# Side-chain replacements in a nanobody against a bacterial PIN domain-containing protein

Target, a bacterial PIN domain-containing protein: MALQEEMTEKIFFDTSAIYTYINRKDPDHRRIKNIVAPFRGKFVITNYIFDEIITLVSARLGHETALYVGSILRNSPQIENIWVTQNDEAEAWKLFVERKDKEYSFTDCTSFVVMRRIGIKKSLALDGHFRQEGFEG

Starting nanobody (VHH): QVQLVQSGGGLVQAGGSLRLSCAASVRNFSKYPFGWYRQAPGKQRELVADIDTSGNTYYADSGKGRFTISRDNAKNTVYLQMNRLKPEDTAVYYCHAERFGGLLSNAWGQGTQVTVSS

This is the structural model for those sequences.
Amino acid sequence: MALQEEMTEKIFFDTSAIYTYINRKDPDHRRIKNIVAPFRGKFVITNYIFDEIITLVSARLGHETALYVGSILRNSPQIENIWVTQNDEAEAWKLFVERKDKEYSFTDCTSFVVMRRIGIKKSLALDGHFRQEGFEG
Amino acid sequence: QVQLVQSGGGLVQAGGSLRLSCAASVRNFSKYPFGWYRQAPGKQRELVADIDTSGNTYYADSGKGRFTISRDNAKNTVYLQMNRLKPEDTAVYYCHAERFGGLLSNAWGQGTQVTVSS
């Protein structure tokens, strides 16, 4: 079991990258698709990322598309859903307070805390926040 | 379930042509975008071309002007016409069905070897 997890590559899948993958008109769509489609490891999201992406898709692309995206994210064997715990939220709040000069959302802070807790270094995101916080991507 | 069976490919001289086919065993074929990817030895699988449900196409720079992706919804088949082939095009080619926006689809064809000799 431990060897299986060590051999399985995991990448944190940020809201920005999920949306870019869904939106065929985005100038970065094929760049993101070229990473996502052939990837054989696990994409990791949190319940905060799920909330953010479903809310965004519902607002921008409609309820039917949001239902479809949600079904994929909840049921795909290639998606690992990680719950943000009360302790994670407390640590994320400390980070949010400490990074006064950053433009991180609270969701970003929960993502960073979860990534550190579970040992994921790689992220797929369109902005520089993950890189600013020292993650790969 | 989505099953993709590929055909075509083989050995061809540089400058030659090949047509790859990808027959899809799906309901509502017309609702799927499709893509062709390739993987050369020691390299990562890369997008070559894709086609959406309306027939709009995209080509990676490596094949632009030489490759044509098309679909026949009546035959549930996607094609990649490859002209003026170069040794650099040698790879295993895979078709991919992008189910409902394409997020994390596991529907890949079995792969078709294309070998271009000089």

The site on the target was largely helical. It included a basic patch (Arg24, Arg30 and Lys33) and a mostly nonpolar surface (Phe13, Ile18, Tyr21, Val36, Phe43, Tyr68, Ile72 and Ile79), with Ala37, Pro38, Leu61 and Thr65 also contributing. In the starting complex, the nanobody's CDR2 faced the basic patch, CDR3 lay along the nonpolar surface, and framework residues reached Ala37 and Pro38.

All complexes were modeled, and every binding outcome is a prediction drawn from those models, not a measurement. Each mutant was made from and compared with the reference, the best design up to that point. Residues are numbered sequentially along each chain, not by an antibody scheme.

## D50W+N106Y

Nanobody Asp50, in CDR2, formed salt bridges with target Arg24, Arg30 and Lys33, while Asn106, in CDR3, only grazed target Gln78. Both were replaced with aromatic residues. The mutant came out far behind in the prediction, and it could not be placed reliably on the target. Exchanging a carboxylate for a bulky, neutral ring beside the basic patch was a plausible cause, although the replacements were not tested separately.

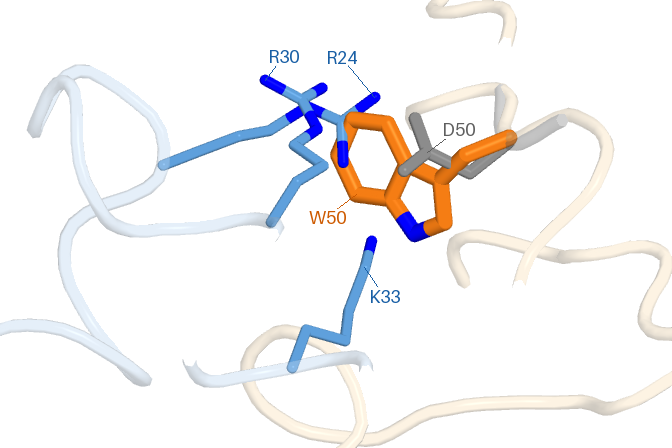
D50W, laid onto the earlier design's pose near target Arg24, Arg30 and Lys33, with the old side chain gray, the new one orange and target residues blue. Dashes in these pictures mark polar contacts in a single prediction; only those that persist from model to model count as bonds in the text.

## L103I

Nanobody Leu103, in CDR3, rested against target Phe13, Tyr21 and Ile72. Its replacement with isoleucine left predicted binding about the same, and the starting design remained the reference. Ile103 kept Phe13 and Tyr21 but lost Ile72. This greasy surface apparently accepted either branched side chain.

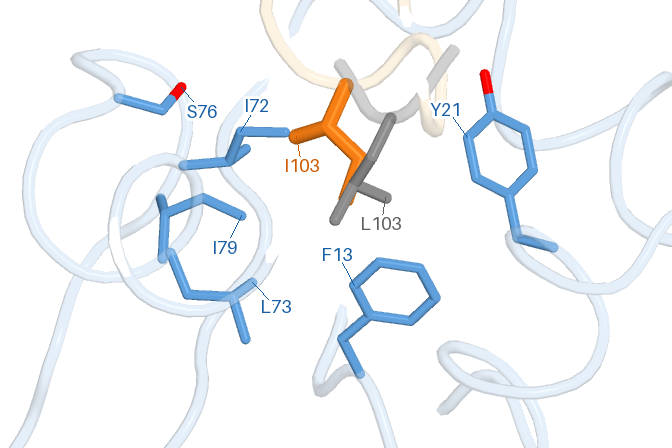
L103I among target Phe13, Tyr21, Ile72, Leu73, Ser76 and Ile79.

## P33I+L103I

The same replacement of nanobody Leu103 was combined with isoleucine in place of CDR1 Pro33, which had no consistent contact with the target. This mutant was predicted to bind better and became the reference.

Ile33 lay against target Arg24, and Ile103 reached target Phe13, Ile18, Tyr21 and Ile72. Nanobody Glu98 gave up its packing against target Lys33 but kept that salt bridge, and it now touched and hydrogen-bonded to target Tyr21. Nanobody Asn106 gained a hydrogen bond to the backbone of target Ala37. Since L103I alone had been neutral, the gain probably depended on Ile33, by itself or together with Ile103. An aliphatic side chain can suit the hydrocarbon stem of an arginine.

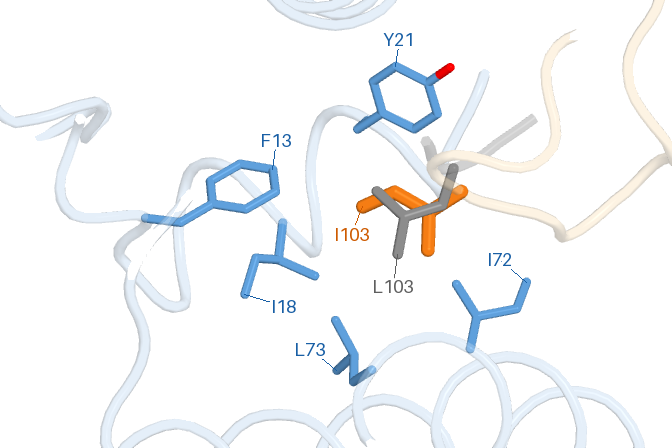
L103I with target Phe13, Ile18, Tyr21, Ile72 and Leu73.

## D50S+D52P

In the nanobody's CDR2, serine replaced the salt-bridging Asp50, and proline replaced Asp52, which only brushed target Arg24. Predicted binding was far worse, and modeling gave no dependable complex. The pair removed negative charge facing the basic patch, and proline may also have strained the loop; their effects could not be separated.

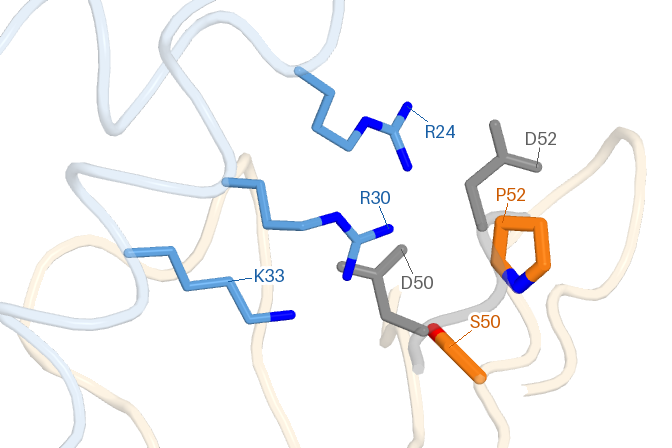
D50S+D52P beside target Arg24, Arg30 and Lys33.

## R99L

Nanobody Arg99, in CDR3, lay against target Tyr68 and was replaced with leucine. The mutant fell behind the reference in the prediction. Leu99 made no lasting target contact, and other contacts weakened: nanobody Glu98 no longer packed against Tyr21, Ile103 left Ile18, and Asn106 lost its hydrogen bond to Ala37. In this background, the shorter side chain seemed unable to hold the loop against Tyr68.

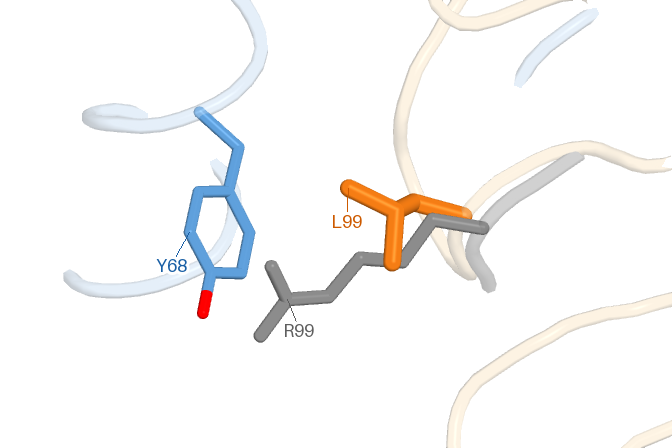
R99L next to target Tyr68.

## L104S

Serine replaced nanobody Leu104, a CDR3 residue nestled against target Phe43, Gln78 and Ile79. The result was worse predicted binding. Ser104 touched target Ser76 instead. Nanobody Phe100 gained packing and a backbone hydrogen bond with target Tyr68, but Glu98, Arg99 and Ile103 lost their packing against Tyr21, Tyr68 and Ile18, respectively. A small polar side chain probably could not cover the nonpolar spot that leucine had filled.

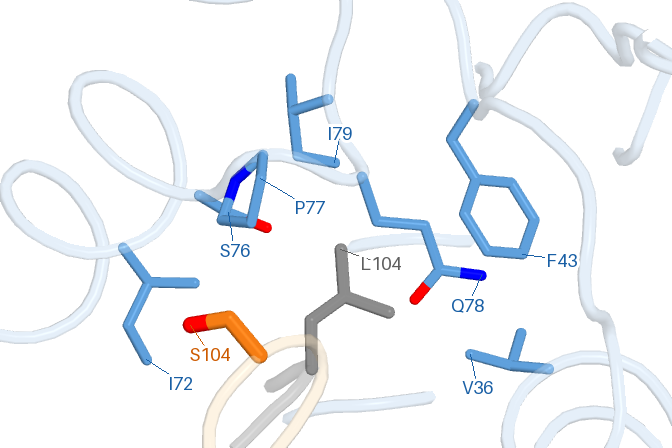
L104S with target Val36, Phe43, Ile72, Ser76, Pro77, Gln78 and Ile79.

## Y58E

Nanobody Tyr58, in CDR2, leaned on target Arg30 and was exchanged for glutamate. This mutant came out behind in the prediction, even though Glu58 formed a salt bridge with Arg30 and nanobody Asp52 moved against target Arg24. With nanobody Asp50 already paired to Arg30, another acid was presumably worth less than a ring lying against the arginine.

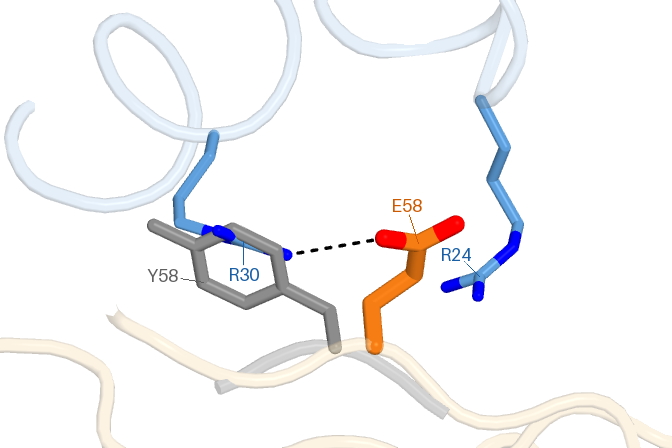
Y58E near target Arg24 and Arg30.

## D50G

Nanobody Asp50, the partner of target Arg24, Arg30 and Lys33, was replaced with glycine and nothing else was changed. The mutant was predicted to bind far worse, with no trustworthy binding orientation. Because glycine adds no bulk, a clash was an unlikely explanation. The lost salt bridges were the likeliest cause, though extra backbone flexibility may have contributed.

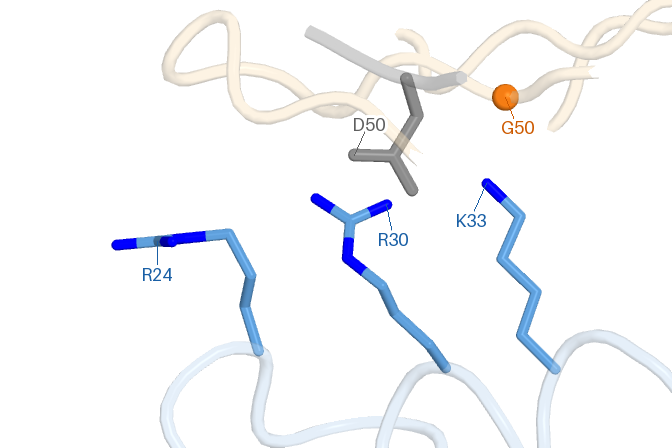
D50G facing target Arg24, Arg30 and Lys33.

## Y58W

Tryptophan took the place of nanobody Tyr58, which rested on target Arg30. The mutant came out ahead in the prediction and was carried forward as the reference. Trp58 kept the same partner, while nanobody Ile103 lost touch with target Ile18. No new contact accounted for the gain, but the broader, electron-rich indole may have made a better cation–π partner for the arginine.

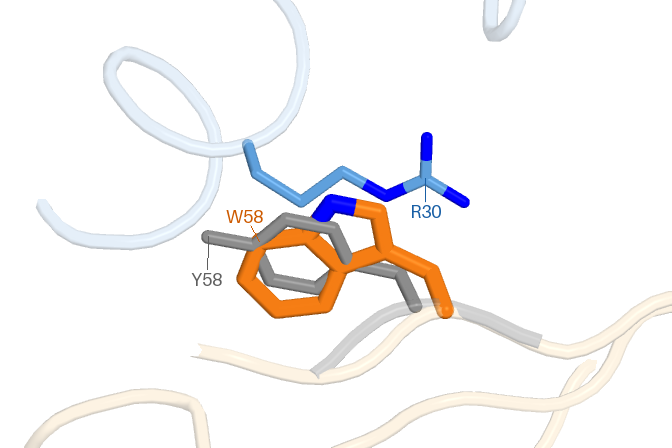
Y58W against target Arg30.

## D50M+F100M

Methionine replaced both nanobody Asp50, at the basic patch, and CDR3 Phe100, which only skimmed target Arg24 and Tyr68. The prediction put this mutant far behind and offered no credible pose. Loss of the carboxylate could have sufficed, given the D50G result, so little could be concluded about Met100.

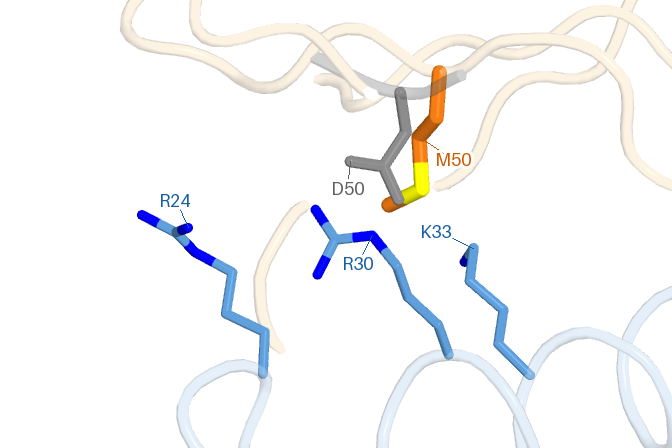
D50M with target Arg24, Arg30 and Lys33.

## G102L+L104Q

In the nanobody's CDR3, Gly102 had fleeting contact with target Tyr21, Tyr68 and Ile72, and Leu104 sat against target Phe43 and Ile79. With leucine at 102 and glutamine at 104, the mutant was predicted to bind worse.

Leu102 met Tyr21 and Ile72, while Gln104 left its former partners for Ile72. Nanobody Ile103 shifted from target Phe13 to Val36 and Phe43, Phe100 took over Tyr68 from Arg99, and Glu98 lost its packing against Tyr21. A polar residue at 104 was again a plausible liability, but added bulk at 102 could also have displaced the loop.

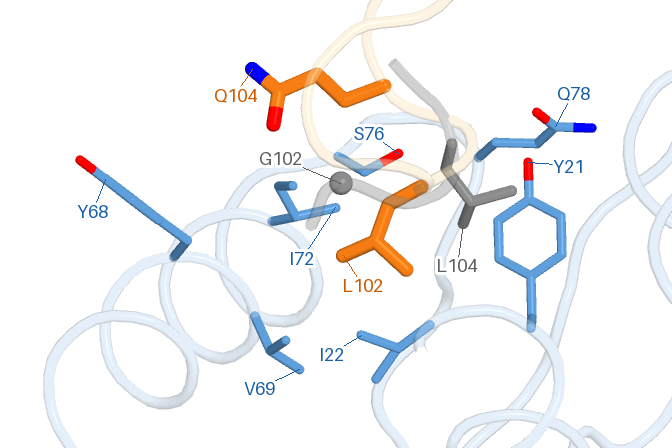
G102L+L104Q among target Tyr21, Ile22, Tyr68, Val69, Ile72, Ser76 and Gln78.

## S105D

Nanobody Ser105, in CDR3, made only marginal contact with target Tyr68 and was replaced with aspartate. Predicted binding improved, and this mutant became the reference. Asp105 hydrogen-bonded to Tyr68 and touched target Ile72. Nanobody Phe100 gained target Thr65 and Ile103 gained Ile18 and Val36, whereas Asn106 let go of Ala37. A carboxylate is a good acceptor for a tyrosine hydroxyl, and the new bond may have seated CDR3 more snugly.

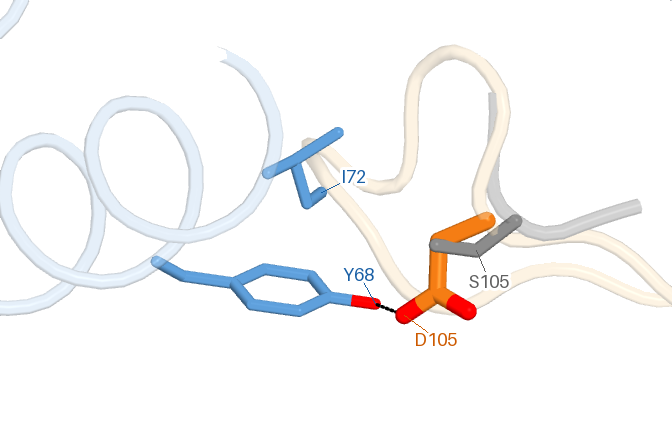
S105D with target Tyr68 and Ile72.

## E98D

Nanobody Glu98, in CDR3, touched and hydrogen-bonded to target Tyr21 and formed a salt bridge with target Lys33. Shortening it to aspartate put the mutant behind in the prediction. Asp98 retained only the hydrogen bond, and nanobody Phe100 and Ile103 lost Thr65 and Val36, respectively. The charge was unchanged, so glutamate's extra methylene was probably needed to reach both partners.

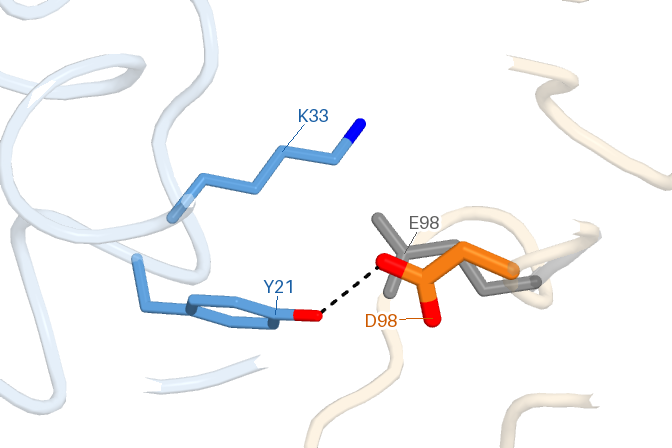
E98D with target Tyr21 and Lys33.

## G101Y

Tyrosine replaced nanobody Gly101, a CDR3 residue in glancing contact with target Ile22, Tyr68, Val69 and Ile72. The mutant came out level with the reference in the prediction and was not retained. Tyr101 lay against target Leu61 and Thr65. Nanobody Leu47 gained Lys33, Ile103 gained Ile22 and Asn106 regained its hydrogen bond to Ala37, but Phe100 lost Thr65, Ile103 lost Val36 and Asp105 lost Ile72. The gains and losses appeared to cancel.

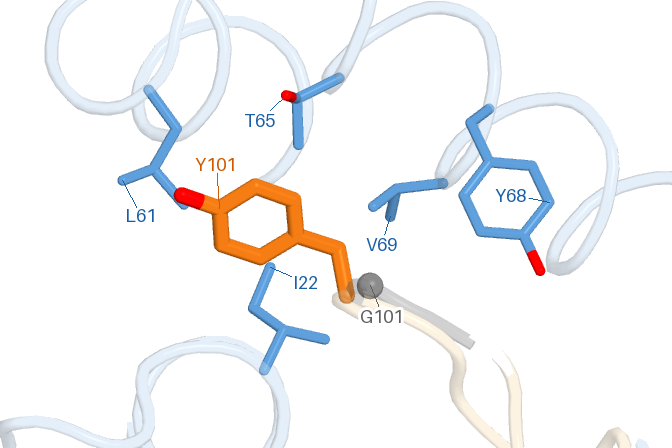
G101Y near target Ile22, Leu61, Thr65, Tyr68 and Val69.

## R99L with Trp58 and Asp105 present

Nanobody Arg99, still against target Tyr68, was again replaced with leucine, now in a reference carrying Y58W and S105D. Predicted binding was essentially unchanged, and Arg99 was kept. This time Leu99 stayed in contact with Tyr68, and no other contacts were lost. Asp105 may have held the loop close enough for a shorter side chain to serve, which would explain why the same replacement had been costly before.

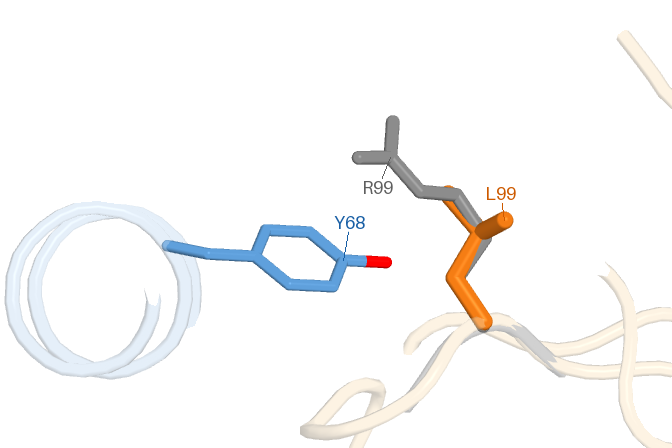
R99L beside target Tyr68.

## F100W+G102D

Nanobody Phe100 lay against target Leu61 and Thr65, and Gly102 just reached target Tyr68 and Ile72. They became tryptophan and aspartate, respectively. The mutant was predicted to bind far worse.

Trp100 kept only Thr65, and Asp102 made little contact with Tyr21 and Ile72. Nanobody Ile103 gained a backbone hydrogen bond to Tyr21, but Arg45, Glu98 and Arg99 lost their packing against Pro38, Tyr21 and Tyr68, respectively. Either a charge beside the nonpolar surface or an oversized ring could have been responsible.

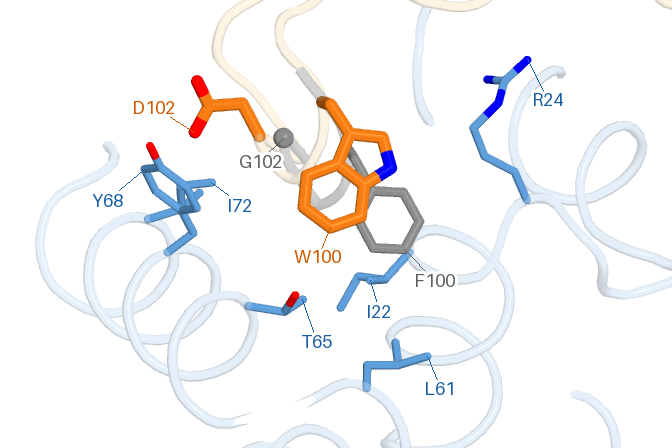
F100W+G102D with target Ile22, Arg24, Leu61, Thr65, Tyr68 and Ile72.

## W58V

Nanobody Trp58, lying against target Arg30, was replaced with valine. In the prediction, this mutant trailed the reference by a wide margin. Val58 still touched Arg30, but nanobody Asp50 lost its salt bridge to that arginine. Nanobody Asp52 gained packing and a salt bridge with target Arg24, and Ile103 traded Ile18 and Val36 for Ile22. A ring at 58 may help position Arg30 for Asp50, in addition to covering it.

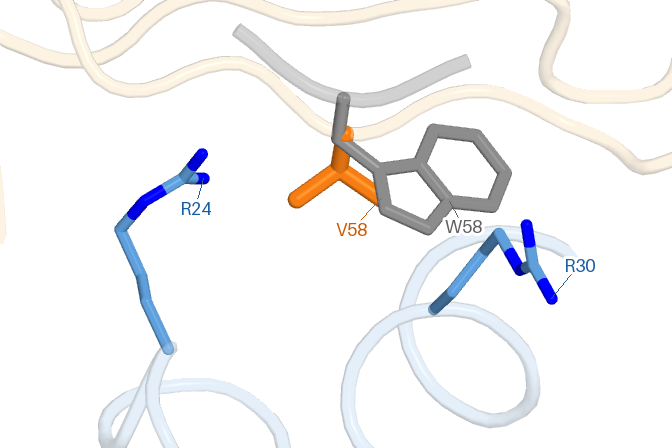
W58V near target Arg24 and Arg30.

## F100H

Histidine replaced nanobody Phe100, the neighbor of target Leu61 and Thr65. The prediction showed no appreciable difference, and the reference stood. His100 gave up those contacts and hydrogen-bonded to the backbone of target Ile22, a polar interaction that seemed to offset the lost packing.

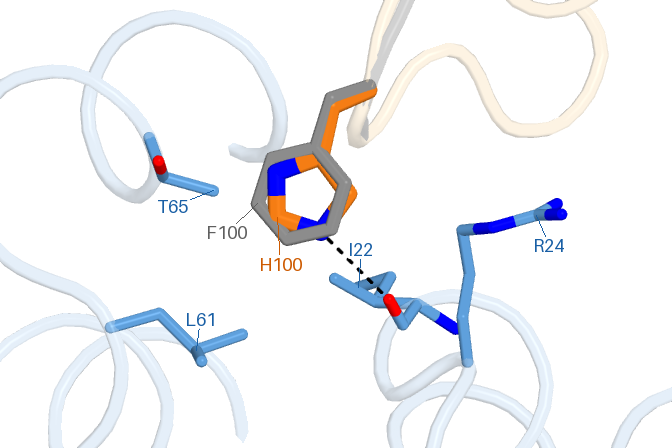
F100H with target Ile22, Arg24, Leu61 and Thr65.

## The design carrying P33I+Y58W+L103I+S105D

The best design overall was the reference established by S105D. It was predicted to bind far better than the starting nanobody, and its interface was modeled with confidence.

Final nanobody: QVQLVQSGGGLVQAGGSLRLSCAASVRNFSKYIFGWYRQAPGKQRELVADIDTSGNTWYADSGKGRFTISRDNAKNTVYLQMNRLKPEDTAVYYCHAERFGGILDNAWGQGTQVTVSS

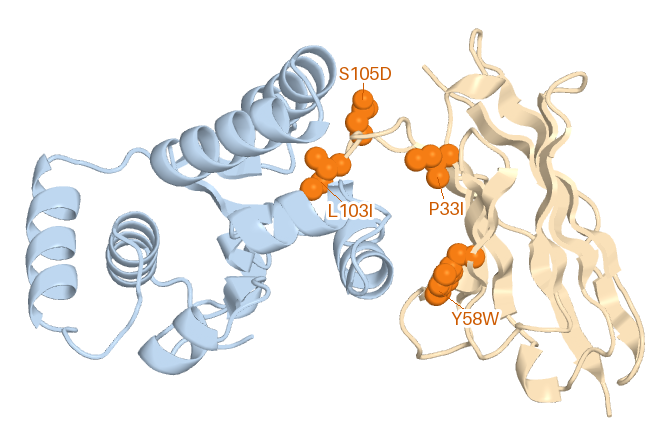
The whole final complex, with the target pale blue, the nanobody pale orange and the side chains that differ from the start shown as orange spheres.

## What the predictions favored

At the target's basic patch, the predictions favored aspartate at nanobody position 50, paired with Arg24, Arg30 and Lys33; every mutant lacking it fell far behind. Around it, they favored a large aromatic at 58 against Arg30, with tryptophan ahead of tyrosine, and probably isoleucine at 33 against Arg24. Glutamate at 98 had the length to link target Lys33 and Tyr21.

On the nonpolar surface, they favored isoleucine or leucine at nanobody position 103 against Phe13, Tyr21 and Ile72, leucine at 104 against Phe43 and Ile79, and aspartate at 105 to hydrogen-bond with Tyr68. Positions 99, 100 and 101 tolerated leucine, histidine and tyrosine, respectively, in the final background. Framework Arg45, Leu47 and Trp108 also touched the target but were never varied.

The predictions argued against removing the acid at 50, putting glutamate or valine at 58, shortening Glu98, or making 104 polar. Keeping Gly102 was the cautious choice, since both mutants that replaced it were predicted to bind worse, although each carried a second replacement.